# Mutating a nanobody against a bacterial pyridoxamine 5'-phosphate oxidase N-terminal domain-containing protein

Target sequence: MTRDQVLEFVKAHPASFMATVDGGEPRVRAMHTALIEPVGLTFCTGVNKDVHRQLVANPSVELAYWDPKTGVQVRVRGEMEHLDDLDLKKRIVNDVFTFLQPVVEQFGYDVLSLFRLAKGTSIVWRAAQGAAPMEVAEF

Starting nanobody (both chains are numbered sequentially): EVQLVESGGGLVQPGGSLRLSCVGSGRIFFFDSMGWYRQAPGQEPEFLARIEFYGFTSYADSVKGRFTISRDLAKSTVYLQMDYLKPEDTAVYYCNAQDDDGTDDAWGQGTQVTVSS

Nothing here is measured in a lab: the structures and the effects of the mutations are all computed predictions.

## Trial 1: I28F/G55Q/D104K

Binder Ile28, in CDR1, only grazes target Asn48, while Gly55 (CDR2) and Asp104 (CDR3) have no lasting contacts. As a result of these mutations, predicted affinity increases, and this becomes the working design.

Phe28 rests on target Val47, Asn48 and Val111, Gln55 meets target Phe99, and Lys104 forms a salt bridge with target Asp50. Extra burial and complementary charge probably contribute, though their shares cannot be separated.

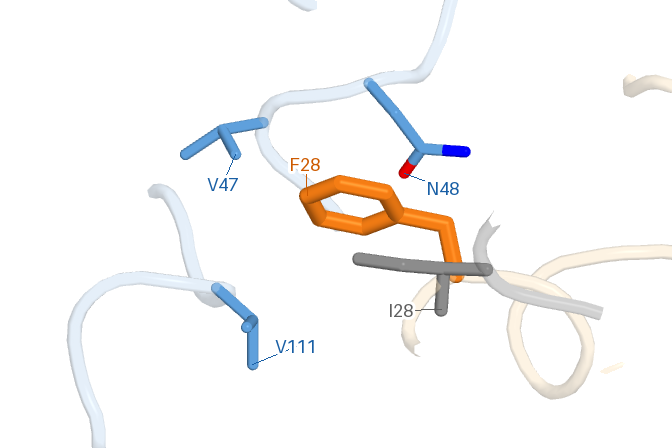
I28F, with the old side chain gray, the new one orange, and target Val47, Asn48 and Val111 blue. Only one of the repeated predictions is pictured each time, with dashes for its possible hydrogen bonds; the text follows the consensus of the predictions, so the two can differ.

## Trial 2: F30I/Y54M/Q55V/D101E

Binder Phe30 (CDR1) covers target Val103, Phe107 and Val111, and Tyr54 (CDR2) lies against target Met31, His32 and Phe97. Gln55 touches target Phe99, and Asp101 (CDR3) pairs with target Arg29. The combined change badly hurts predicted binding.

The nanobody no longer settles into a reliable pose. Losing aromatic rings from separate patches is a plausible cause.

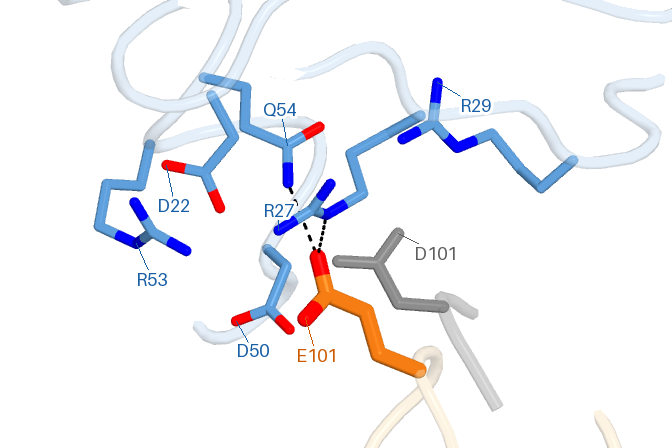
D101E near target Arg29, Asp50 and Gln54.

## Trial 3: F28H/F56T

Binder Phe28 contacts target Val47, Asn48 and Val111, and Phe56 (CDR2) leans on target His32. This variant's modelled binding is weaker than the working design's.

His28 keeps only target Asn48, and Thr56 holds nothing. Smaller, more polar side chains seem to cover these surfaces less well.

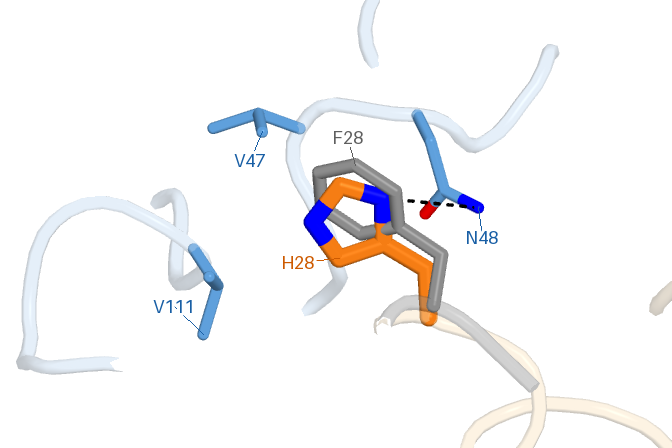
F28H beside target Val47, Asn48 and Val111.

## Trial 4: F28L/F53G

Binder Phe28 sits on the target's Val47 patch, and Phe53 (CDR2) on target Phe99 and Leu100. With these mutations, predicted affinity falls sharply.

No dependable pose emerges. Glycine removes a whole hydrophobic side chain and may loosen the loop, although Leu28 could also contribute.

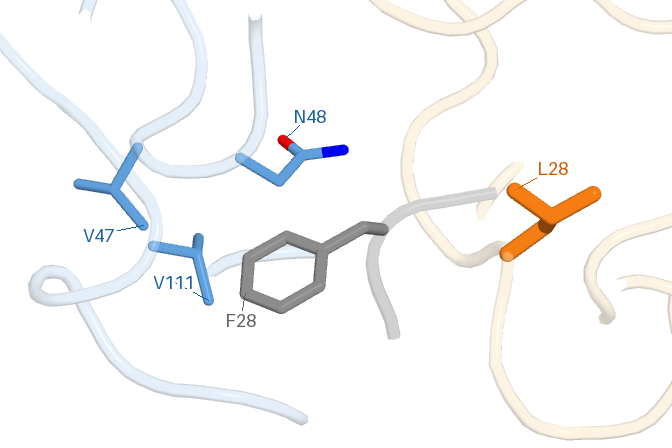
F28L laid onto the earlier pose, with target Val47, Asn48 and Val111.

## Trial 5: F31I/Y54H

Binder Phe31 (CDR1) nestles among target Thr45, Gly46, Lys49, Val111 and Leu112. Tyr54, besides its packing, hydrogen-bonds to the target's His32 backbone. The change is predicted to hurt binding severely.

The binder's placement becomes uncertain. Branched isoleucine may fit poorly where a flat ring sat, and histidine lacks tyrosine's reach.

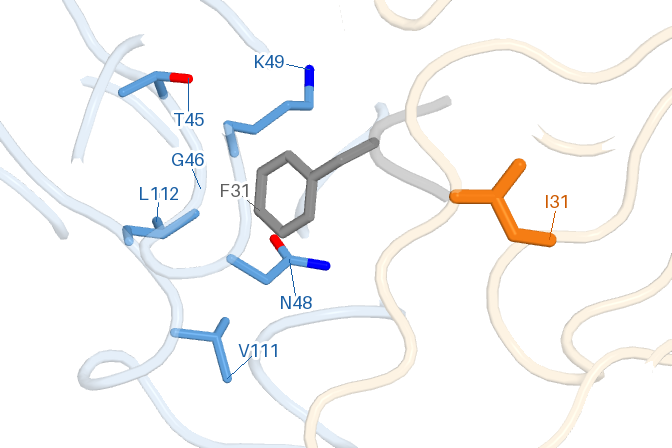
F31I among target Thr45, Gly46, Lys49, Val111 and Leu112.

## Trial 6: F53G/D100S

Binder Phe53 presses on target Phe99 and Leu100, whereas Asp100 (CDR3) only brushes target Arg29 and Lys49. Computed binding for this variant is far weaker than the working design's.

There is no trustworthy pose. Both F53G variants behave this way, which points toward the missing ring.

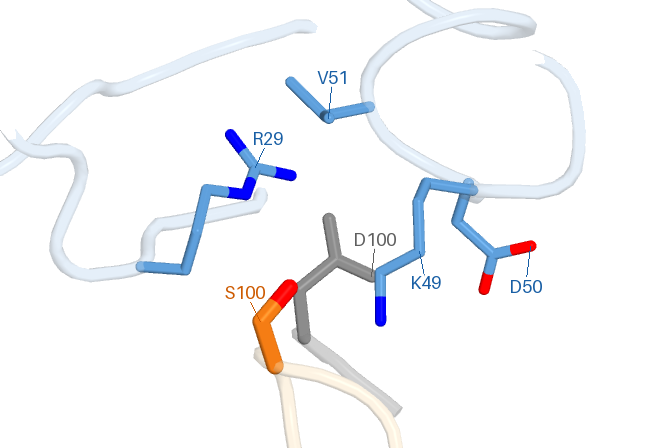
D100S laid onto the earlier pose, near target Arg29, Lys49 and Asp50.

## Trial 7: F28Y/Q55R/S58D/K104E

Binder Phe28 covers the target's Val47 patch, Gln55 touches target Phe99, and Lys104 pairs with target Asp50. Ser58 (CDR2) has no regular partner. As a result of the mutations, expected affinity decreases.

Tyr28 and Arg55 keep their predecessors' contacts, but the salt bridge disappears, as does Tyr54's hydrogen bond to target His32. Offering glutamate to an acidic partner is a likely cost.

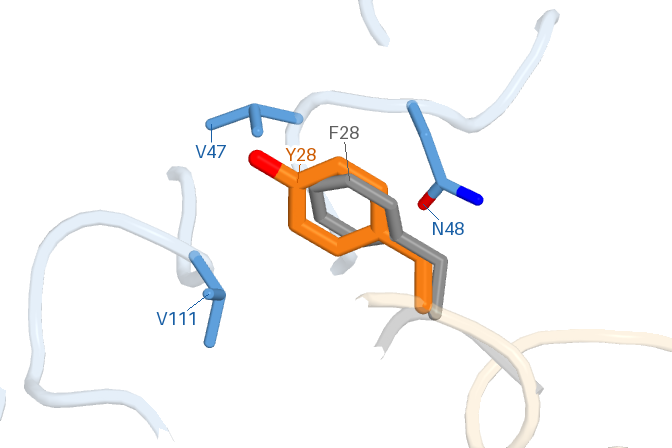
F28Y against target Val47, Asn48 and Val111.

## Trial 8: F56L/D99Y

Binder Phe56 touches target His32, and Asp99 (CDR3) sits near the similarly charged target Asp50. This change hurts modelled binding.

Neither new residue holds a contact. Phe28 also slips off target Val47 and Asn48, and Tyr54 loses its hydrogen bond. These losses apparently outweigh any relief from repulsion.

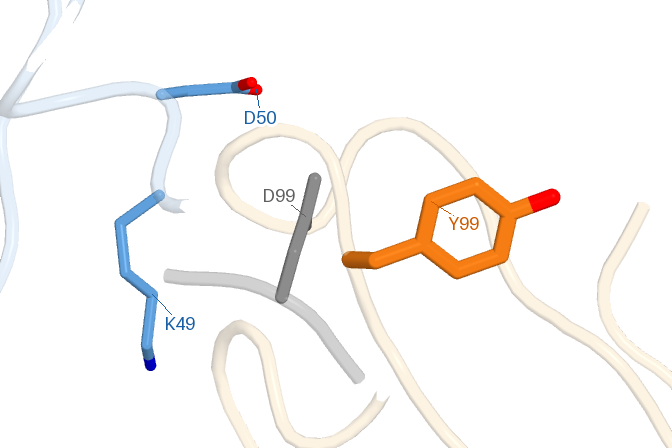
D99Y near target Lys49 and Asp50.

## Trial 9: D99P/D100E

Binder Asp99 lies close to target Asp50, and Asp100 skims target Arg29 and Lys49. The variant is predicted to bind more weakly than the working design.

Glu100 reaches target Lys49, but Pro99 engages nothing and Asp101 loses its salt bridge to target Arg29. Proline's restricted backbone may reshape CDR3.

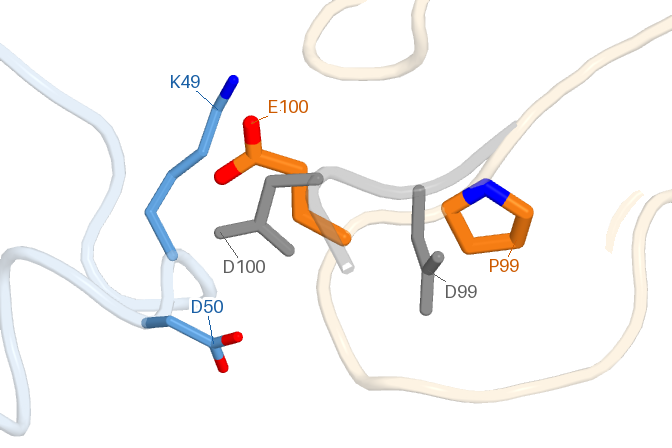
D99P and D100E near target Lys49 and Asp50, with the old binder laid onto the new pose.

## Trial 10: F28Y/K104E

Binder Phe28 lies on target Val47, Asn48 and Val111, while Lys104 bridges to target Asp50. With these two mutations, computed affinity decreases.

Tyr28 retains the packing, Glu104 finds no partner, and Asp99 now touches target Asp50. The charge reversal is the likelier cause here and in trial 7, though tyrosine's hydroxyl may carry its own penalty.

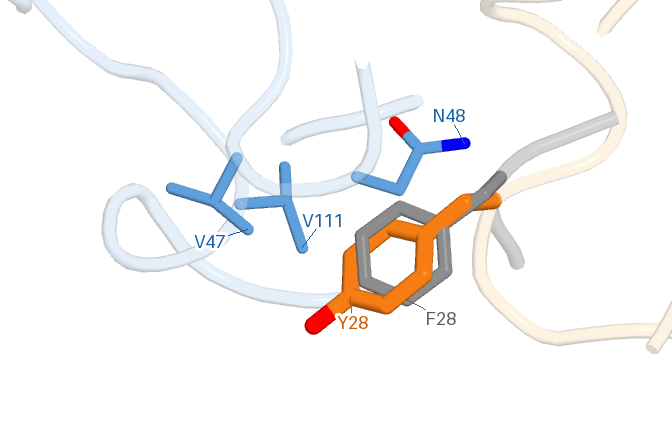
F28Y with target Val47, Asn48 and Val111.

## Trial 11: F31M/Y54L/Q55V/D99W

Binder Phe31 occupies the site around target Gly46, and Tyr54 the one around target His32. Gln55 meets target Phe99, and Asp99 neighbors target Asp50. The change greatly hurts predicted binding.

The complex has no reliable arrangement. Methionine and leucine are both hydrophobic, so ring shape may matter at 31 and 54, but the accompanying mutations cloud that reading.

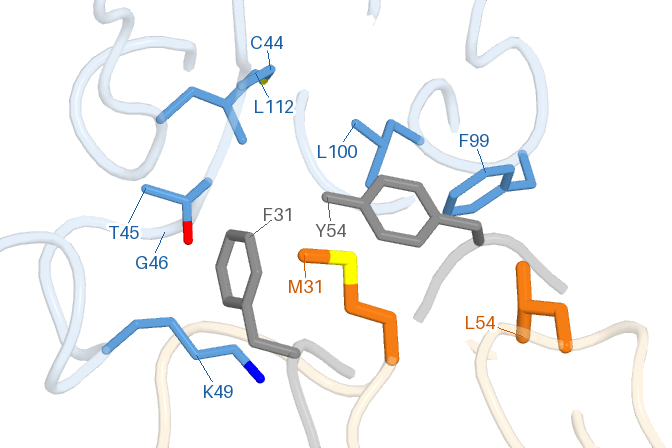
F31M and Y54L with target Cys44, Thr45, Gly46, Phe99 and Leu112.

## Trial 12: F28L/F53N/Y54R/D101G

Binder Phe28, Phe53 and Tyr54 cover the patches around target Val47, Phe99 and His32 respectively, and Asp101 pairs with target Arg29. This variant's expected binding is far weaker than the working design's.

Its pose is too uncertain to read contacts from. Stripping out the rings and putting polar groups against largely nonpolar surfaces probably undermines the interface.

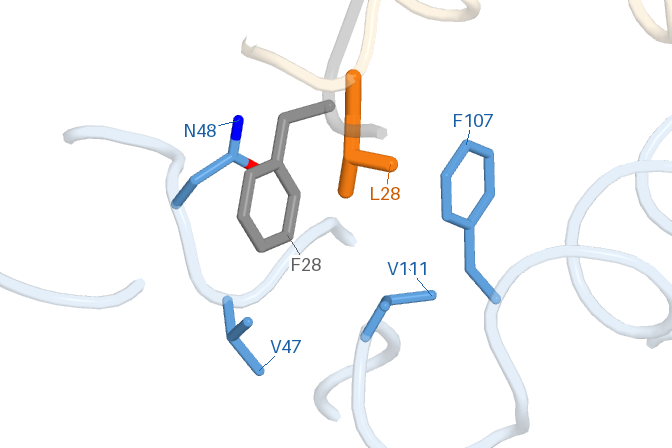
F28L near target Val47, Asn48, Phe107 and Val111.

## Trial 13: Y54W/K104N

Binder Tyr54 fits against target Met31, His32 and Phe97, and Lys104 pairs with target Asp50. As a result of these mutations, predicted affinity drops steeply.

No convincing pose remains. Tryptophan is bulkier and lacks the hydroxyl, so aromaticity alone may not suffice at 54. Removing the lysine's charge may add to the damage.

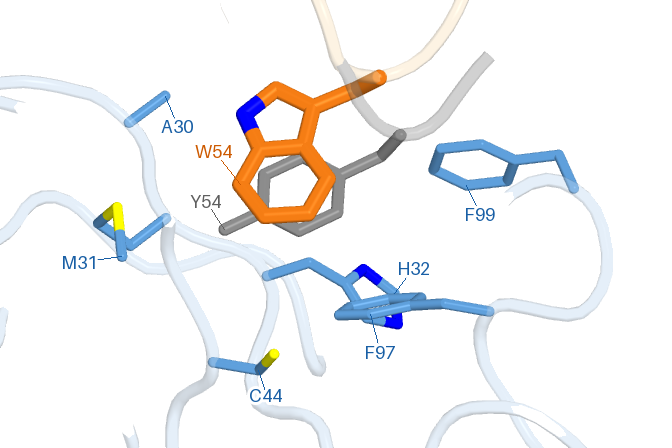
Y54W among target Met31, His32, Cys44 and Phe97.

## Trial 14: F56W/D101N

Binder Phe56 touches target His32. Asp101 pairs with target Arg29 and hydrogen-bonds to target Gln54, but also abuts target Asp50. The change is about neutral for predicted binding and is not carried forward.

Trp56 spreads across target Ala15, Ala30, Met31 and His32, while Asn101 hydrogen-bonds to target Asp50. Broader packing and less repulsion may offset the lost salt bridge.

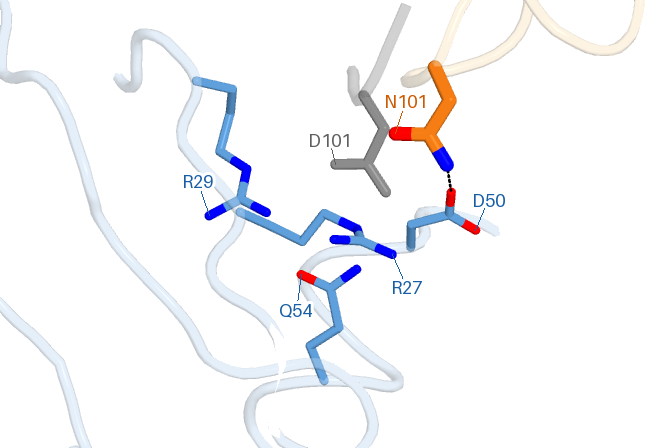
D101N beside target Arg29, Asp50 and Gln54.

## Trial 15: F28I/F53Y

Binder Phe28, on the target's Val47 patch, reverts to isoleucine, and Phe53, on target Phe99 and Leu100, gains a hydroxyl. Modelled binding is far weaker than that of the working design.

Ile28 disengages, Tyr53 keeps only target Phe99, and binder Arg27 leaves target Phe107. The reversion probably costs packing, and the hydroxyl may suit its nonpolar surroundings poorly.

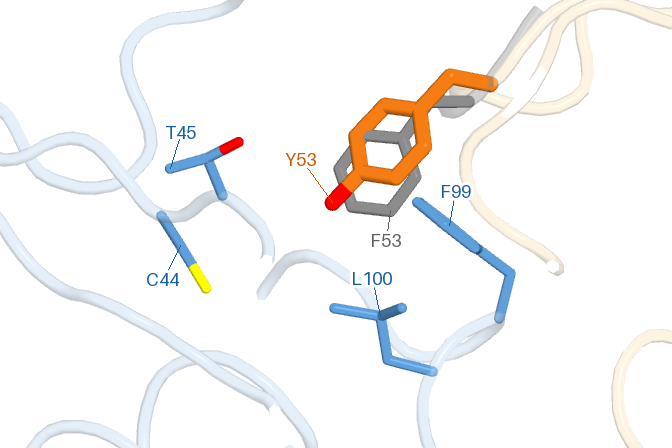
F53Y near target Cys44, Thr45, Phe99 and Leu100.

## Trial 16: F30A/S58D

Binder Phe30 lies on the target's helical Val103, Phe107 and Val111, while Ser58 has no lasting contact. With these mutations, predicted affinity increases greatly, and both enter the working design.

Ala30 touches only target Val103, and Asp58 remains unengaged. Phe31 stops packing against target Lys49, but Asp101 gains hydrogen bonds to the backbone of target Asp50 and Val51. Contacts at the mutated positions do not explain the gain. Perhaps less bulk at 30 lets the binder settle differently.

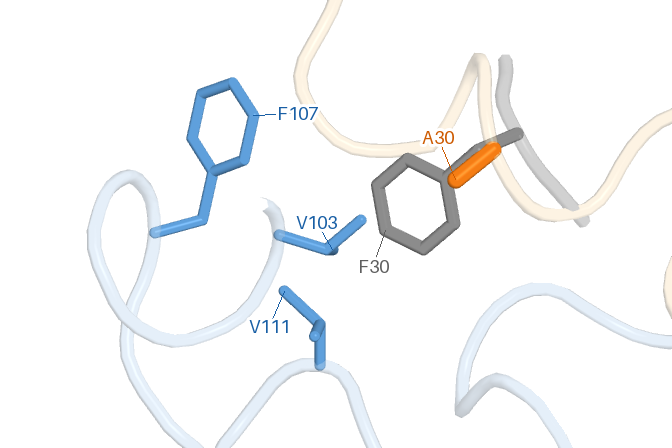
F30A facing target Val103, Phe107 and Val111.

## Trial 17: G26A/F28Y/D100A/D101Y

Binder Gly26 (CDR1) grazes target Phe107, and Phe28 covers the target's Val47 patch. Asp100 now pairs with target Lys49, and Asp101 engages target Arg29, Asp50 and Val51. The change badly hurts computed binding.

Tyr28 keeps its packing, but Ala26 and Tyr101 hold nothing, and Ala100 scarcely reaches target Lys49. Losing the aspartates' salt bridges and hydrogen bonds is the likeliest explanation.

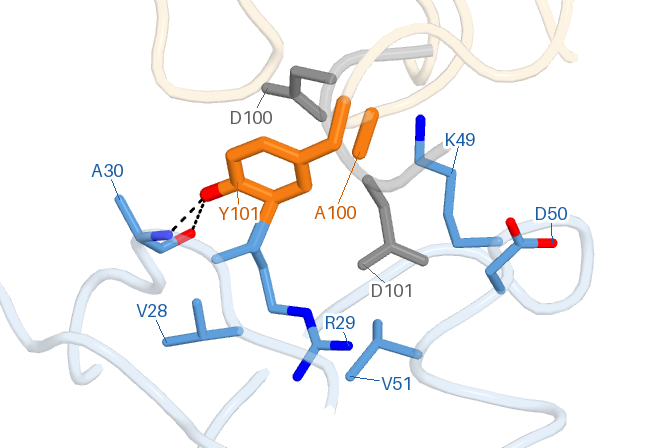
D100A and D101Y near target Arg29, Lys49, Asp50 and Val51.

## Trial 18: D32L/M34T/T103S/D105N

Binder Asp32 and Met34 (CDR1) and Thr103 and Asp105 (CDR3) all lack persistent target contacts. This variant's predicted binding is stronger than the working design's, so its mutations are kept.

Ser103 hydrogen-bonds to target Asp50 and Leu32 brushes target Asn48, while Thr34 and Asn105 stay unengaged. Phe31 adds packing against target Lys49 and Val103, Tyr54's hydrogen bond moves to the target's Cys44 backbone, and Asp101 releases target Arg29. The added contacts and reduced negative charge may help, but no mutation is isolated.

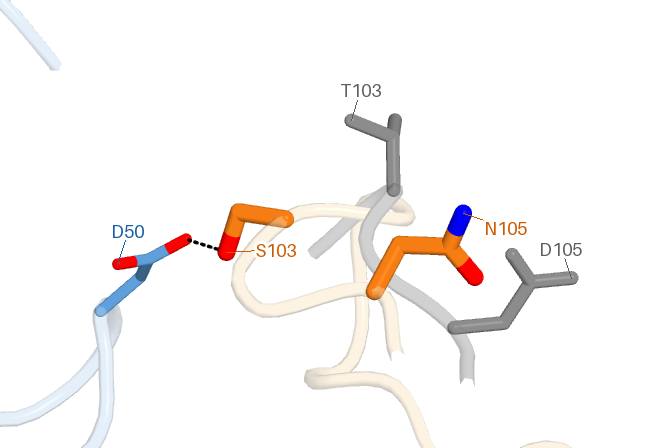
T103S and D105N with target Asp50.

## What this target wants from a binder

The best design comes from trial 18. It carries I28F/F30A/D32L/M34T/G55Q/S58D/T103S/D104K/D105N and is predicted to bind far better than the starting nanobody.

Final sequence: EVQLVESGGGLVQPGGSLRLSCVGSGRFFAFLSTGWYRQAPGQEPEFLARIEFYQFTDYADSVKGRFTISRDLAKSTVYLQMDYLKPEDTAVYYCNAQDDDGSKNAWGQGTQVTVSS

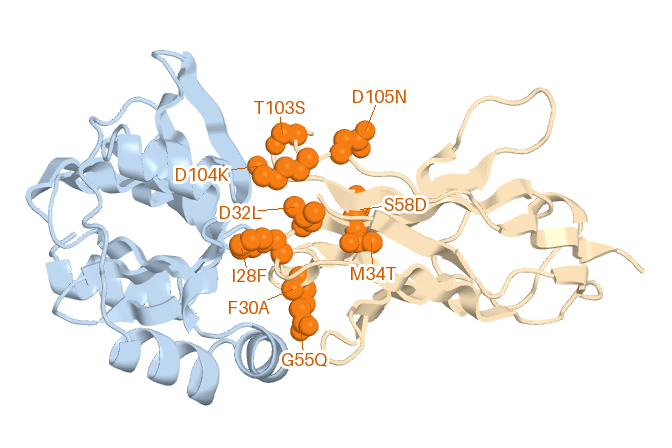
The final complex, with the target pale blue, the binder pale orange, and side chains that differ from the start as orange spheres.

The predictions favor an aromatic core in CDR1 and CDR2. Binder Phe28 covers target Val47, Asn48 and Val111, Phe31 sits by target Gly46 and Leu112, and Phe53 meets target Phe99 and Leu100. Tyr54 lies against target Met31, His32 and Phe97 and hydrogen-bonds to the target backbone. Binder position 56 seems to accept phenylalanine or tryptophan against target His32. Bulk is not favored everywhere, since the large predicted gain comes with alanine at 30, alongside Asp58.

In CDR3, the predictions favor mixed charges and hydrogen bonds: binder Asp99 and Asp100 pair with target Lys49, Asp101 with target Arg27, and Lys104 and Ser103 with target Asp50.

They disfavor variants that replace Phe28, Phe31, Phe53 or Tyr54, even with another ring where that is tried, as well as those that remove the ring at 56, put glutamate at 104, or drop Asp100 and Asp101 together. Because every trial combines mutations, these preferences for individual positions remain inferences.